# Reshaping an antibody interface with TusD

The target is the sulfurtransferase complex subunit TusD from Buchnera aphidicola.

Target sequence: MIYTIIIKGSSCGTENSLSALFFSRALICKNKHKIKSIFFVSDGVLNANKFISPEINEYNLKKKWSIFSLTNKVKLNVCFSAALRRGIIGIKETCNIKILEGNLDIFFKISSLEKLSRHIKISDRVIQF

Starting antibody Fv, numbered sequentially along each chain: VH: EVTLKESGPALVKPTQTLTLTCTFSGFSEPADLLTFGWIRQPPGKALEWLANIFPWGLKSYNPSLKNRLTISKDTSKNQVVLTMTNMDPVDTATYYCARLGYYQLDVWGQGTMVTVSS VL: DIQMTQSPSSLSASVGDRVTITCLASEDEDVDIAWYQQKPGKAPKLLIYAASNLESGVPSRFSGSGSGTDYTLTISSLQPEDFATYYCQQIDNGEITFGGGTKVEIK

Here is the predicted structure of the unmutated complex.
Amino acid sequence: MIYTIIIKGSSCGTENSLSALFFSRALICKNKHKIKSIFFVSDGVLNANKFISPEINEYNLKKKWSIFSLTNKVKLNVCFSAALRRGIIGIKETCNIKILEGNLDIFFKISSLEKLSRHIKISDRVIQF
Amino acid sequence: EVTLKESGPALVKPTQTLTLTCTFSGFSEPADLLTFGWIRQPPGKALEWLANIFPWGLKSYNPSLKNRLTISKDTSKNQVVLTMTNMDPVDTATYYCARLGYYQLDVWGQGTMVTVSS
Amino acid sequence: DIQMTQSPSSLSASVGDRVTITCLASEDEDVDIAWYQQKPGKAPKLLIYAASNLESGVPSRFSGSGSGTDYTLTISSLQPEDFATYYCQQIDNGEITFGGGTKVEIK
């Protein structure tokens, strides 16, 4: 089964993003399923802020997503309009607003809703968190 | 003011282990958040990527060289270290370290030439 | 994994010529292309990132374009300092691939 995972939950300790991570790990562990992409939309785009610094005993969800992405070769997509509205700045935006550096984490990629639509079309399941 | 400088031996014998150090300075970001890569270039040949080190100790390696490479970062010394085992004359190259931005290597060291011969 | 096919491997051109260098990606998925200039004995220098964005301090005669699998670097009016070797580069899931390079020589 091919899955697209949509994440609306905000960063750091949110149940939505944590639940999505555990679900995604379980899918890969079973070897019967493939994740086409993970899409962060709405408040979920806050998961991609590279300057998030969790408390010492707090679960570092961004680090866990980065490990998951690199290990399993799964793309972490961030909705362009939701990111811009919430101050998540990618490399193209640094040119447009003349700042030295964005705050988008290197493992996350700014993507369009058109790309999400294409990934939904080829997926057998779409799960939203 | 951003600089990267590679250091290590200029000559290595076949089968020995190469250790290269990249010293970085002048970056405005915390060292923990910086991503670096190593790239080599044999004389007269194309660039070849070797390894990257990302935040949180995450790493990636060129699949064809994976078993020979180890990369690490020591943020207390502002250093990135590459170790390459079982050196062979075909590994003769200039070795570069570079800072990886989002998708591009935006700051490069000047490179260090490593010759592998008996 | 993604492979980058760069062409031509070399070309000869005169000052003032328009020069175009091509990079083909083996897969059409999340490819962000960077272009580098390298002069003999020097480290590569970033020219273009994210396919079309000009790096700070790079002359406007350099431009990048393309999407999907086909990407190009264009020098609109070649200058004496532009005789160098040019490389394209992509990154996918933390792994970097360079093109084979294009040497631009004086005709």
């Amino acid at each position: 089964m091919i899955y697209t995972i949509i994440i609306k939950g905000s960063s750091c300790g949110t149940e939505n993003s944590l639940s999505a991570l555990f679900f995604s790990r379980a899918l890969i562990c079973k070897n019967k399923h493939k994740i086409k992409s993970i899409f962060f939309v709405s408040d979920g785009v806050l998961n991609a802020n590279k300057f998030i610094s969790p408390e010492i005993n707090e679960y570092n969800l961004k680090k866990k997503w980065s490990i998951f992405s690199l290990t399993n070769k799964v793309k972490l997509n961030v909705c362009f309009s939701a990111a811009l509205r919430r101050g998540i700045i990618g490399i193209k935006e640094t040119c447009n607003i003349k700042i030295l550096e964005g705050n988008l984490d290197i493992f996350f990629k700014i993507s369009s809703l058109e790309k999400l639509s294409r990934h939904i079309k080829i997926s057998d399941r779409v799960i939203q968190f | 003011e951003v600089t990267l400088k590679e250091s290590g031996p200029a000559l290595v014998k076949p089968t020995q282990t190469l250790t290269l150090t990249c010293t970085f300075s002048g970056f405005s970001e915390p060292a923990d958040l910086l991503t670096f890569g190593w790239i080599r270039q044999p004389p007269g040949k194309a660039l070849e990527w070797l390894a990257n080190i990302f935040p949180w100790g995450l790493k990636s390696y060129n699949p064809s060289l994976k078993n020979r490479l180890t990369i690490s970062k020591d943020t207390s010394k502002n250093q990135v270290v590459l170790t390459m085992t079982n050196m062979d004359p075909v590994d003769t190259a200039t070795y570069y370290c570079a800072r990886l931005g989002y998708y591009q290597l935006d700051v490069w060291g000047q490179g260090t030439m490593v010759t592998v011969s008996s | 994994d993604i492979q980058m096919t760069q062409s031509p491997s070399s070309l000869s051109a005169s000052v003032g010529d328009r020069v175009t260098i091509t990079c083909l990606a083996s897969e059409d998925e999340d490819v962000d292309i960077a272009w580098y200039q390298q002069k003999p004995g020097k480290a590569p220098k970033l020219l273009i990132y994210a396919a079309s964005n000009l790096e700070s301090g790079v002359p406007s005669r350099f431009s990048g374009s393309g999407s999907g699998t086909d990407y190009t670097l264009t020098i609109s009016s070649l200058q004496p300092e532009d005789f160098a070797t040019y490389y394209c580069q992509q990154i996918d899931n933390g792994e970097i691939t360079f093109g084979g390079g294009t040497k631009v020589e004086i005709k």

Every structure and binding effect described here is predicted by computation, not measured.

## The contacts around target Ile91

The first mutant carries heavy Tyr102Trp, in CDR-H3. The tyrosine rests against target Ile91, Gly102 and Leu104, hydrogen bonding to the backbones of the latter two. After the substitution, the binder is predicted to hold the target about as tightly as the starting design does. Tryptophan keeps the Leu104 bond, loses the other and reaches target Gly90 and Thr94, apparently an even trade. Tyrosine stays.

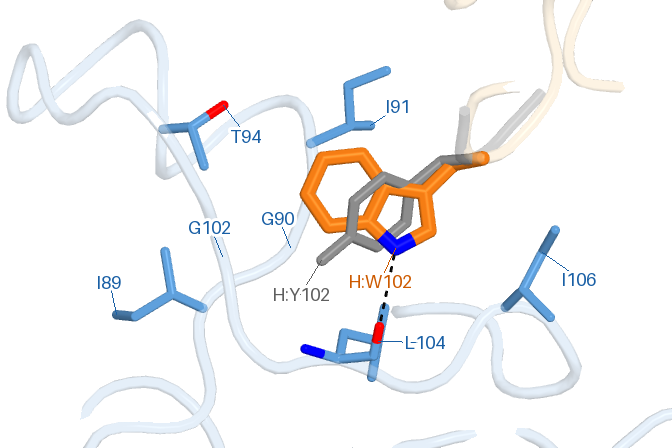
Heavy Tyr102Trp, with the old side chain in gray, the new one in orange, and target residues including Ile91 and Leu104 in blue. Throughout, dashed lines are the polar contacts of just the one model drawn; the text goes by what most predictions agree on, which may be fewer bonds.

Light Tyr49Arg replaces a framework residue that touches target Ile91 and Cys95. This mutant is expected to bind about as strongly as the starting design and is set aside. Arginine touches only Ile91, where its long aliphatic stem may stand in for the ring.

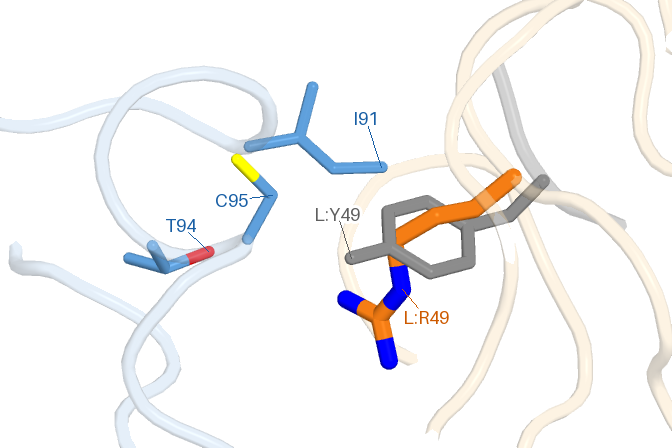
Light Tyr49Arg beside target Ile91, Thr94 and Cys95.

## The patch around target Phe107

Heavy Trp56Tyr changes a CDR-H2 residue that leans on target Lys63 alone. In the model, the substitution improves binding. Tyrosine meets target Lys62, Lys63, Ser66 and Phe107 and hydrogen bonds to Asp105. The smaller ring probably fits more closely between the helix and Phe107. This mutant becomes the best design so far.

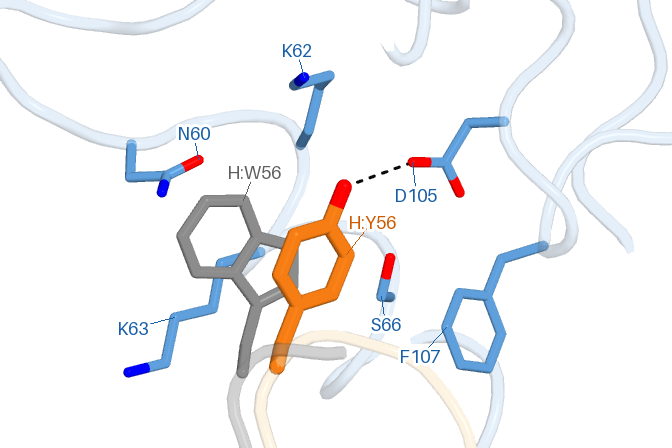
Heavy Trp56Tyr with target Lys62, Lys63, Ser66, Asp105 and Phe107.

Light Gly94Tyr adds a side chain in CDR-L3, where glycine only grazes target Leu70. With it, the binder is predicted to grip the target more tightly than the best design so far. The tyrosine lies against target Ser69, Leu70 and Phe107, hydrogen bonding to Ser69 and the Phe107 backbone. It likely helps by covering hydrophobic surface while satisfying polar partners, and it is carried forward.

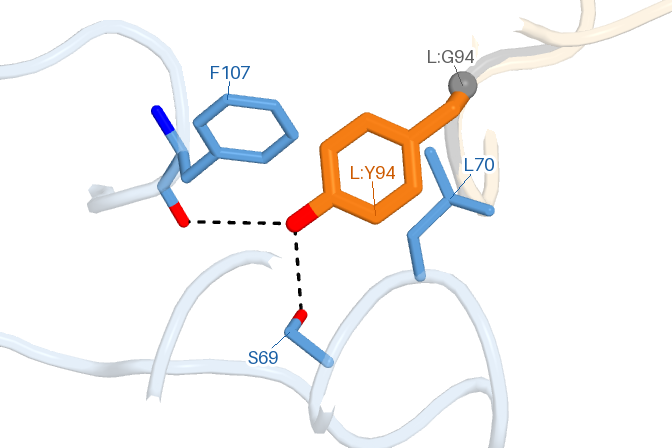
Light Gly94Tyr with target Ser69, Leu70 and Phe107.

## CDR-H3, CDR-L3 and the surrounding loops

Heavy Gly101Asn alters a CDR-H3 glycine in faint contact with target Ile106. Its computed binding is about as strong as that of the best design so far. Asparagine merely brushes target Ile91 and finds no hydrogen bond partner on the target, so there seems little to gain. Glycine remains.

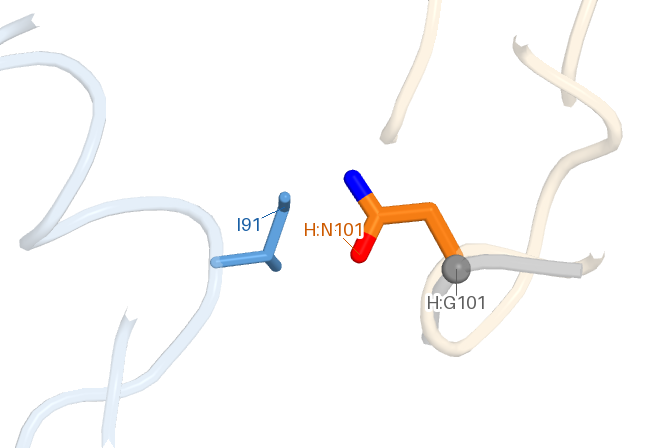
Heavy Gly101Asn near target Ile91.

Light Asn93Phe replaces a CDR-L3 residue that sits against target Lys73. The substitution has essentially no effect on predicted binding and is dropped. The ring spreads over target Lys73, Val74 and Lys75, and heavy Arg99 gains a salt bridge to target Glu101. However, light Asp30 loses its backbone hydrogen bond to target Lys109, which may offset these gains.

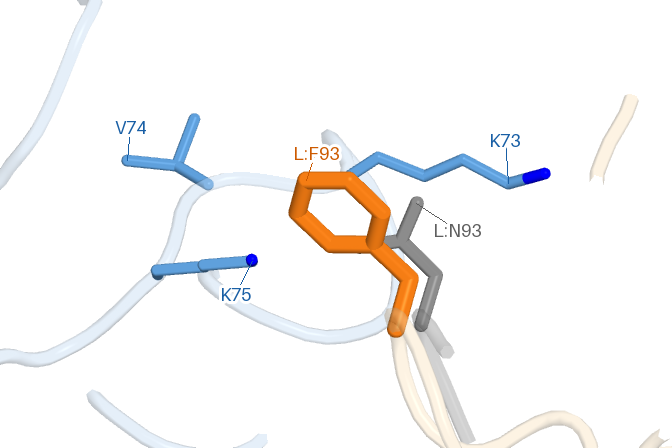
Light Asn93Phe alongside target Lys73, Val74 and Lys75.

The next mutant combines heavy Tyr103Phe + light Asp28Glu + light Tyr94Ile. Heavy Tyr103 skims target Lys109, light Asp28 forms a salt bridge with target Lys75, and light Tyr94 bonds to target Ser69 and Phe107. After these substitutions, the modelled binder holds on far more loosely than the best design so far, and none is kept.

Phenylalanine touches target Ile91, while glutamate has no lasting contact. Isoleucine still meets target Leu70 and Phe107 but makes neither hydrogen bond. The lost polar interactions are a plausible cause, though the cost cannot be assigned to one substitution.

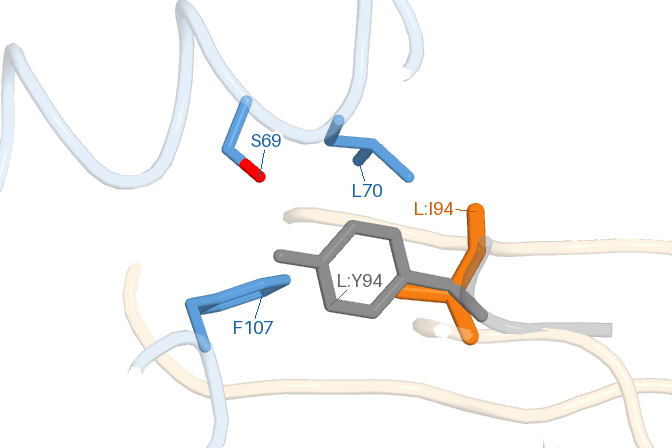
Light Tyr94Ile with target Ser69, Leu70 and Phe107.

Heavy Thr35Phe + heavy Leu58Phe + light Asp30Trp puts aromatic rings into CDR-H1, CDR-H2 and CDR-L1. The threonine touches target Ile106, and the leucine meets target Ser66, Ile67 and Phe107. The aspartate pairs with target Lys115 and bonds through its backbone to Lys109. This mutant is predicted to bind much more weakly than the best design so far and is discarded.

Heavy Phe35 retains the Ile106 contact, but heavy Phe58 shifts to target Leu70. Light Trp30 keeps the backbone bond and reaches target Lys75, Leu76 and Asn77 at the price of the salt bridge. Crowding and lost charge pairing could both contribute.

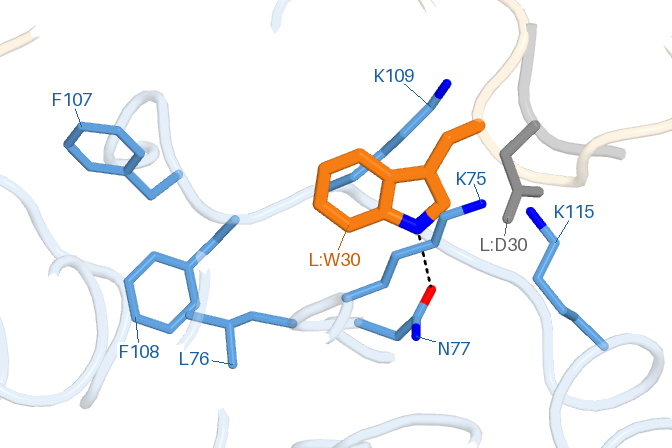
Light Asp30Trp among target Lys75, Leu76, Asn77, Lys109 and Lys115.

Heavy Gln104Ile changes a CDR-H3 residue that only just reaches target Ile91. The substitution leaves computed binding about the same and is not retained. Isoleucine makes no stable contact, which suggests a peripheral position. Heavy Tyr56 also loses its bond to target Asp105, so that bond appears dispensable.

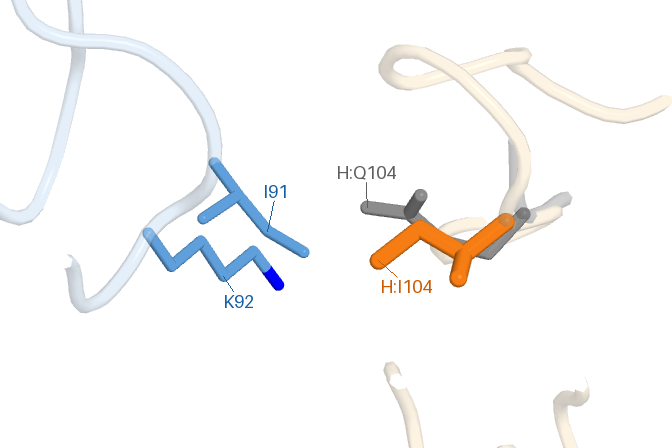
Heavy Gln104Ile near target Ile91 and Lys92.

Heavy Tyr103Met replaces the ring that skims target Lys109. Afterward, the binder is expected to hold on about as tightly as the best design so far. Flexible methionine settles against Lys109, while heavy Tyr102 switches its hydrogen bond from the backbone of target Leu104 to that of Ile110 and leaves Ile106. The gains and losses seem to balance, and tyrosine stays.

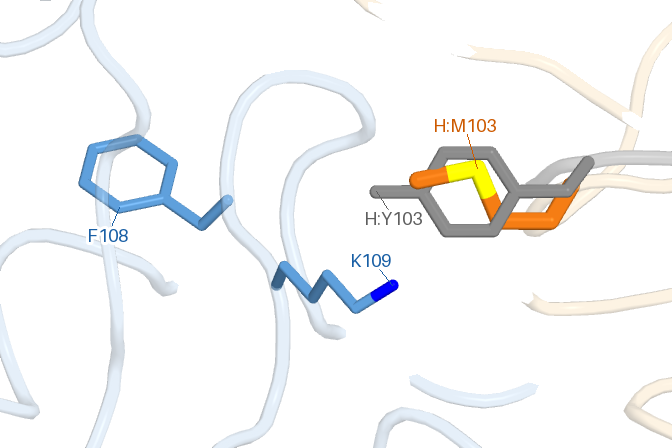
Heavy Tyr103Met beside target Phe108 and Lys109.

Light Tyr94Thr changes only the residue that spans target Ser69, Leu70 and Phe107. The substitution impairs predicted binding and is rejected. Threonine touches Leu70 and Phe107 but loses both hydrogen bonds. It has a hydroxyl too, but probably on too short a side chain to reach the same partners.

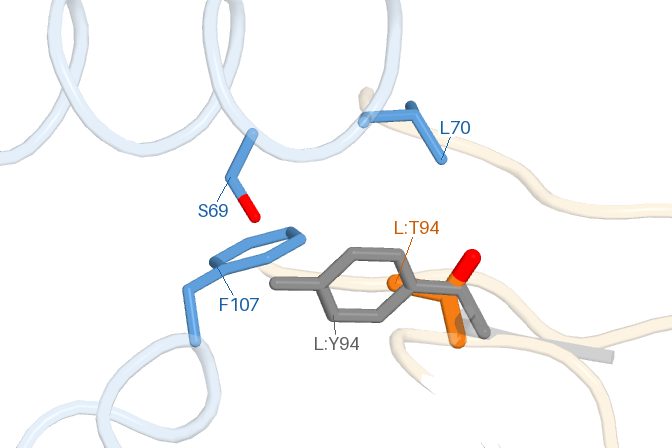
Light Tyr94Thr with target Ser69, Leu70 and Phe107.

Heavy Gly57Asp + heavy Tyr103Gln + light Val31Leu alters CDR-H2, CDR-H3 and CDR-L1. Of the old residues, only the tyrosine makes even a glancing contact, with target Lys109. With these substitutions, the binder is predicted to hold the target more tightly than the best design so far, and all three are carried forward.

The direct contacts do not explain this: leucine grazes Lys109, and the other two have no steady partner. Elsewhere, heavy Pro55 gains contact with target Phe107, heavy Arg99 pairs with target Glu101, and heavy Tyr102 reaches target Gly90, while some other contacts lapse. The loops may settle differently, but no single substitution can take the credit.

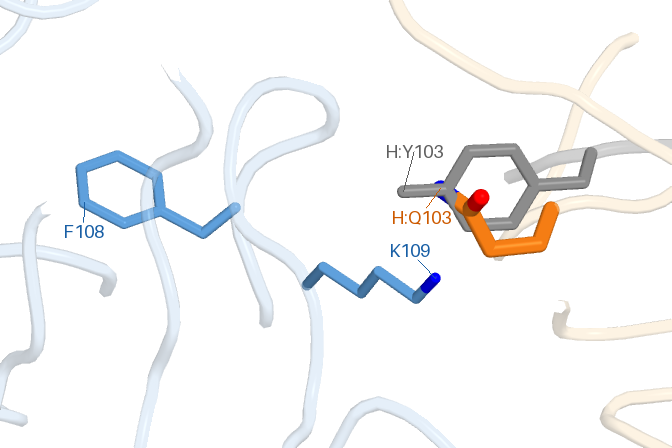
Heavy Tyr103Gln beside target Phe108 and Lys109.

## From CDR-H1 across the aromatic contacts to CDR-L3

Heavy Ser28Arg lengthens a CDR-H1 residue that has no stable target contact. This mutant is modelled to bind about as strongly as the best design so far. Arginine reaches target Leu100 but forms no salt bridge with neighboring Glu101, which may be why it adds little. Serine is kept.

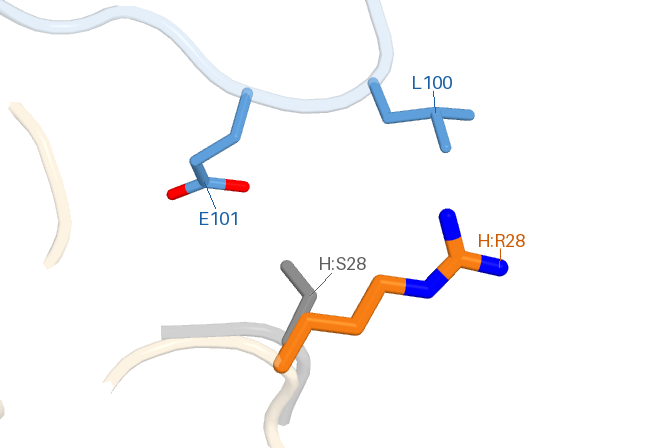
Heavy Ser28Arg near target Leu100 and Glu101.

Next comes heavy Glu29Val + heavy Tyr102Met + light Tyr94Trp. The glutamate pairs with target Lys50 but lies against the like-charged Glu101. Heavy Tyr102 touches target Gly90, Ile91, Leu104 and Ile110, bonding to the Ile110 backbone, and light Tyr94 bonds to target Ser69 and Phe107. Together, the substitutions weaken predicted binding, and none is adopted.

Valine removes both the likely repulsion and the salt bridge. Methionine touches target Leu104 and Ile106, and tryptophan covers target Leu70, Ile106 and Phe107, but neither hydrogen bonds to the target. Hydrophobic contact apparently fails to make up for the combined polar losses.

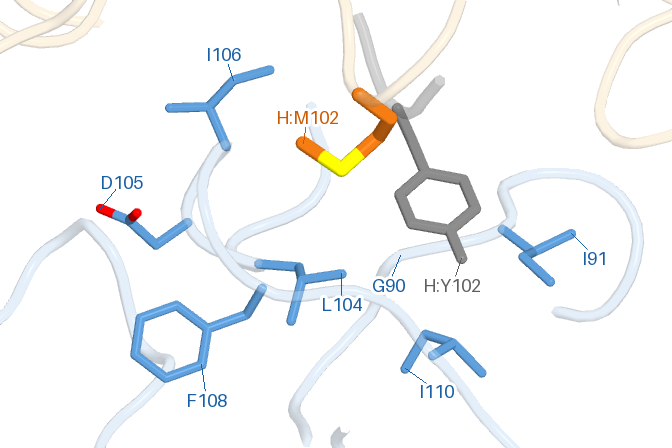
Heavy Tyr102Met among target Gly90, Ile91, Leu104, Ile106 and Ile110.

Heavy Tyr56Ala removes a side chain that now hydrogen bonds to target Lys62 and rests on Lys63, Ser66 and Phe107. Without it, the binder is expected to hold on more loosely than the best design so far. Alanine reaches only Lys63, and neighboring heavy Phe54 and Pro55 lose contacts too. The ring probably supports the loop as well as touching the target, and tyrosine stays.

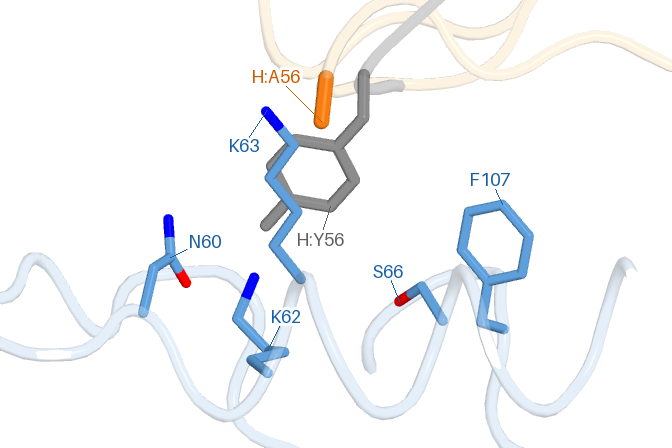
Heavy Tyr56Ala with target Lys62, Lys63, Ser66 and Phe107.

Light Glu95Leu replaces a CDR-L3 glutamate that pairs with target Lys73 in the starting design but now only brushes it. The substitution has no appreciable effect on computed binding and is left out. Leucine makes no lasting contact, and there was probably little to lose.

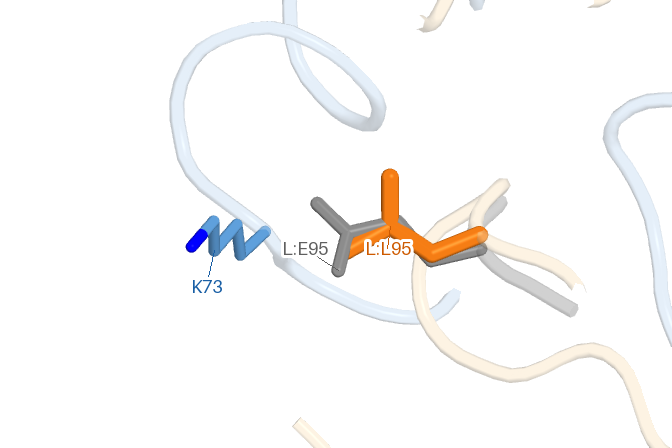
Light Glu95Leu near target Lys73.

## The whole interface

The best design overall carries heavy Trp56Tyr + heavy Gly57Asp + heavy Tyr103Gln + light Val31Leu + light Gly94Tyr. It is predicted to bind far more strongly than the starting design, and its interface is modelled with confidence.

Final sequence: VH: EVTLKESGPALVKPTQTLTLTCTFSGFSEPADLLTFGWIRQPPGKALEWLANIFPYDLKSYNPSLKNRLTISKDTSKNQVVLTMTNMDPVDTATYYCARLGYQQLDVWGQGTMVTVSS VL: DIQMTQSPSSLSASVGDRVTITCLASEDEDLDIAWYQQKPGKAPKLLIYAASNLESGVPSRFSGSGSGTDYTLTISSLQPEDFATYYCQQIDNYEITFGGGTKVEIK

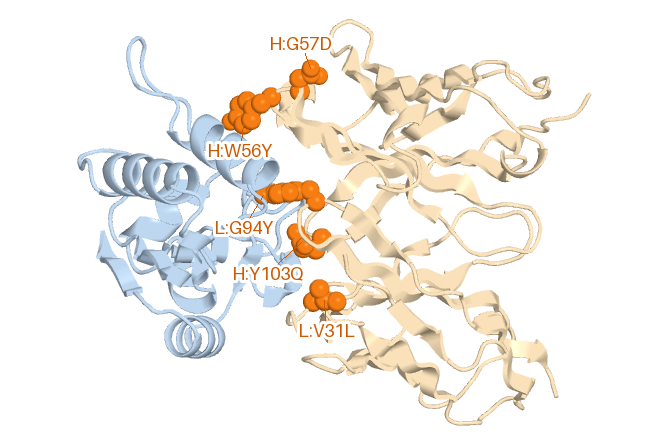
The final complex, with the target in pale blue, the binder in pale orange and the side chains that differ from the start as orange spheres.

The predictions favor tyrosines at heavy 56 and light 94, where a ring and a hydroxyl combine packing with hydrogen bonding around target Phe107 and the adjacent helix. In single substitutions, tyrosine outperforms tryptophan and alanine at heavy 56, and glycine and threonine at light 94. Hydrophobic heavy Phe54, Pro55 and Leu58 complete this patch. Near target Ile91, heavy 102 suits an aromatic residue that can bond to the target backbone, either tyrosine or tryptophan.

Around these contacts, the favored design matches charges. Light Glu29 and Asp92 pair with target Lys75, light Asp30 with target Arg118, heavy Glu29 with target Lys50, and heavy Arg99 with target Glu101. Weakly engaged positions such as heavy 28, 101, 103 and 104 and light 95 tolerate the single substitutions tried, without predicted gain, although one combination of peripheral changes helps.

The predictions argue against shrinking the two key tyrosines, and against combinations that give up hydrogen bonds and salt bridges for hydrophobic contact or bulk.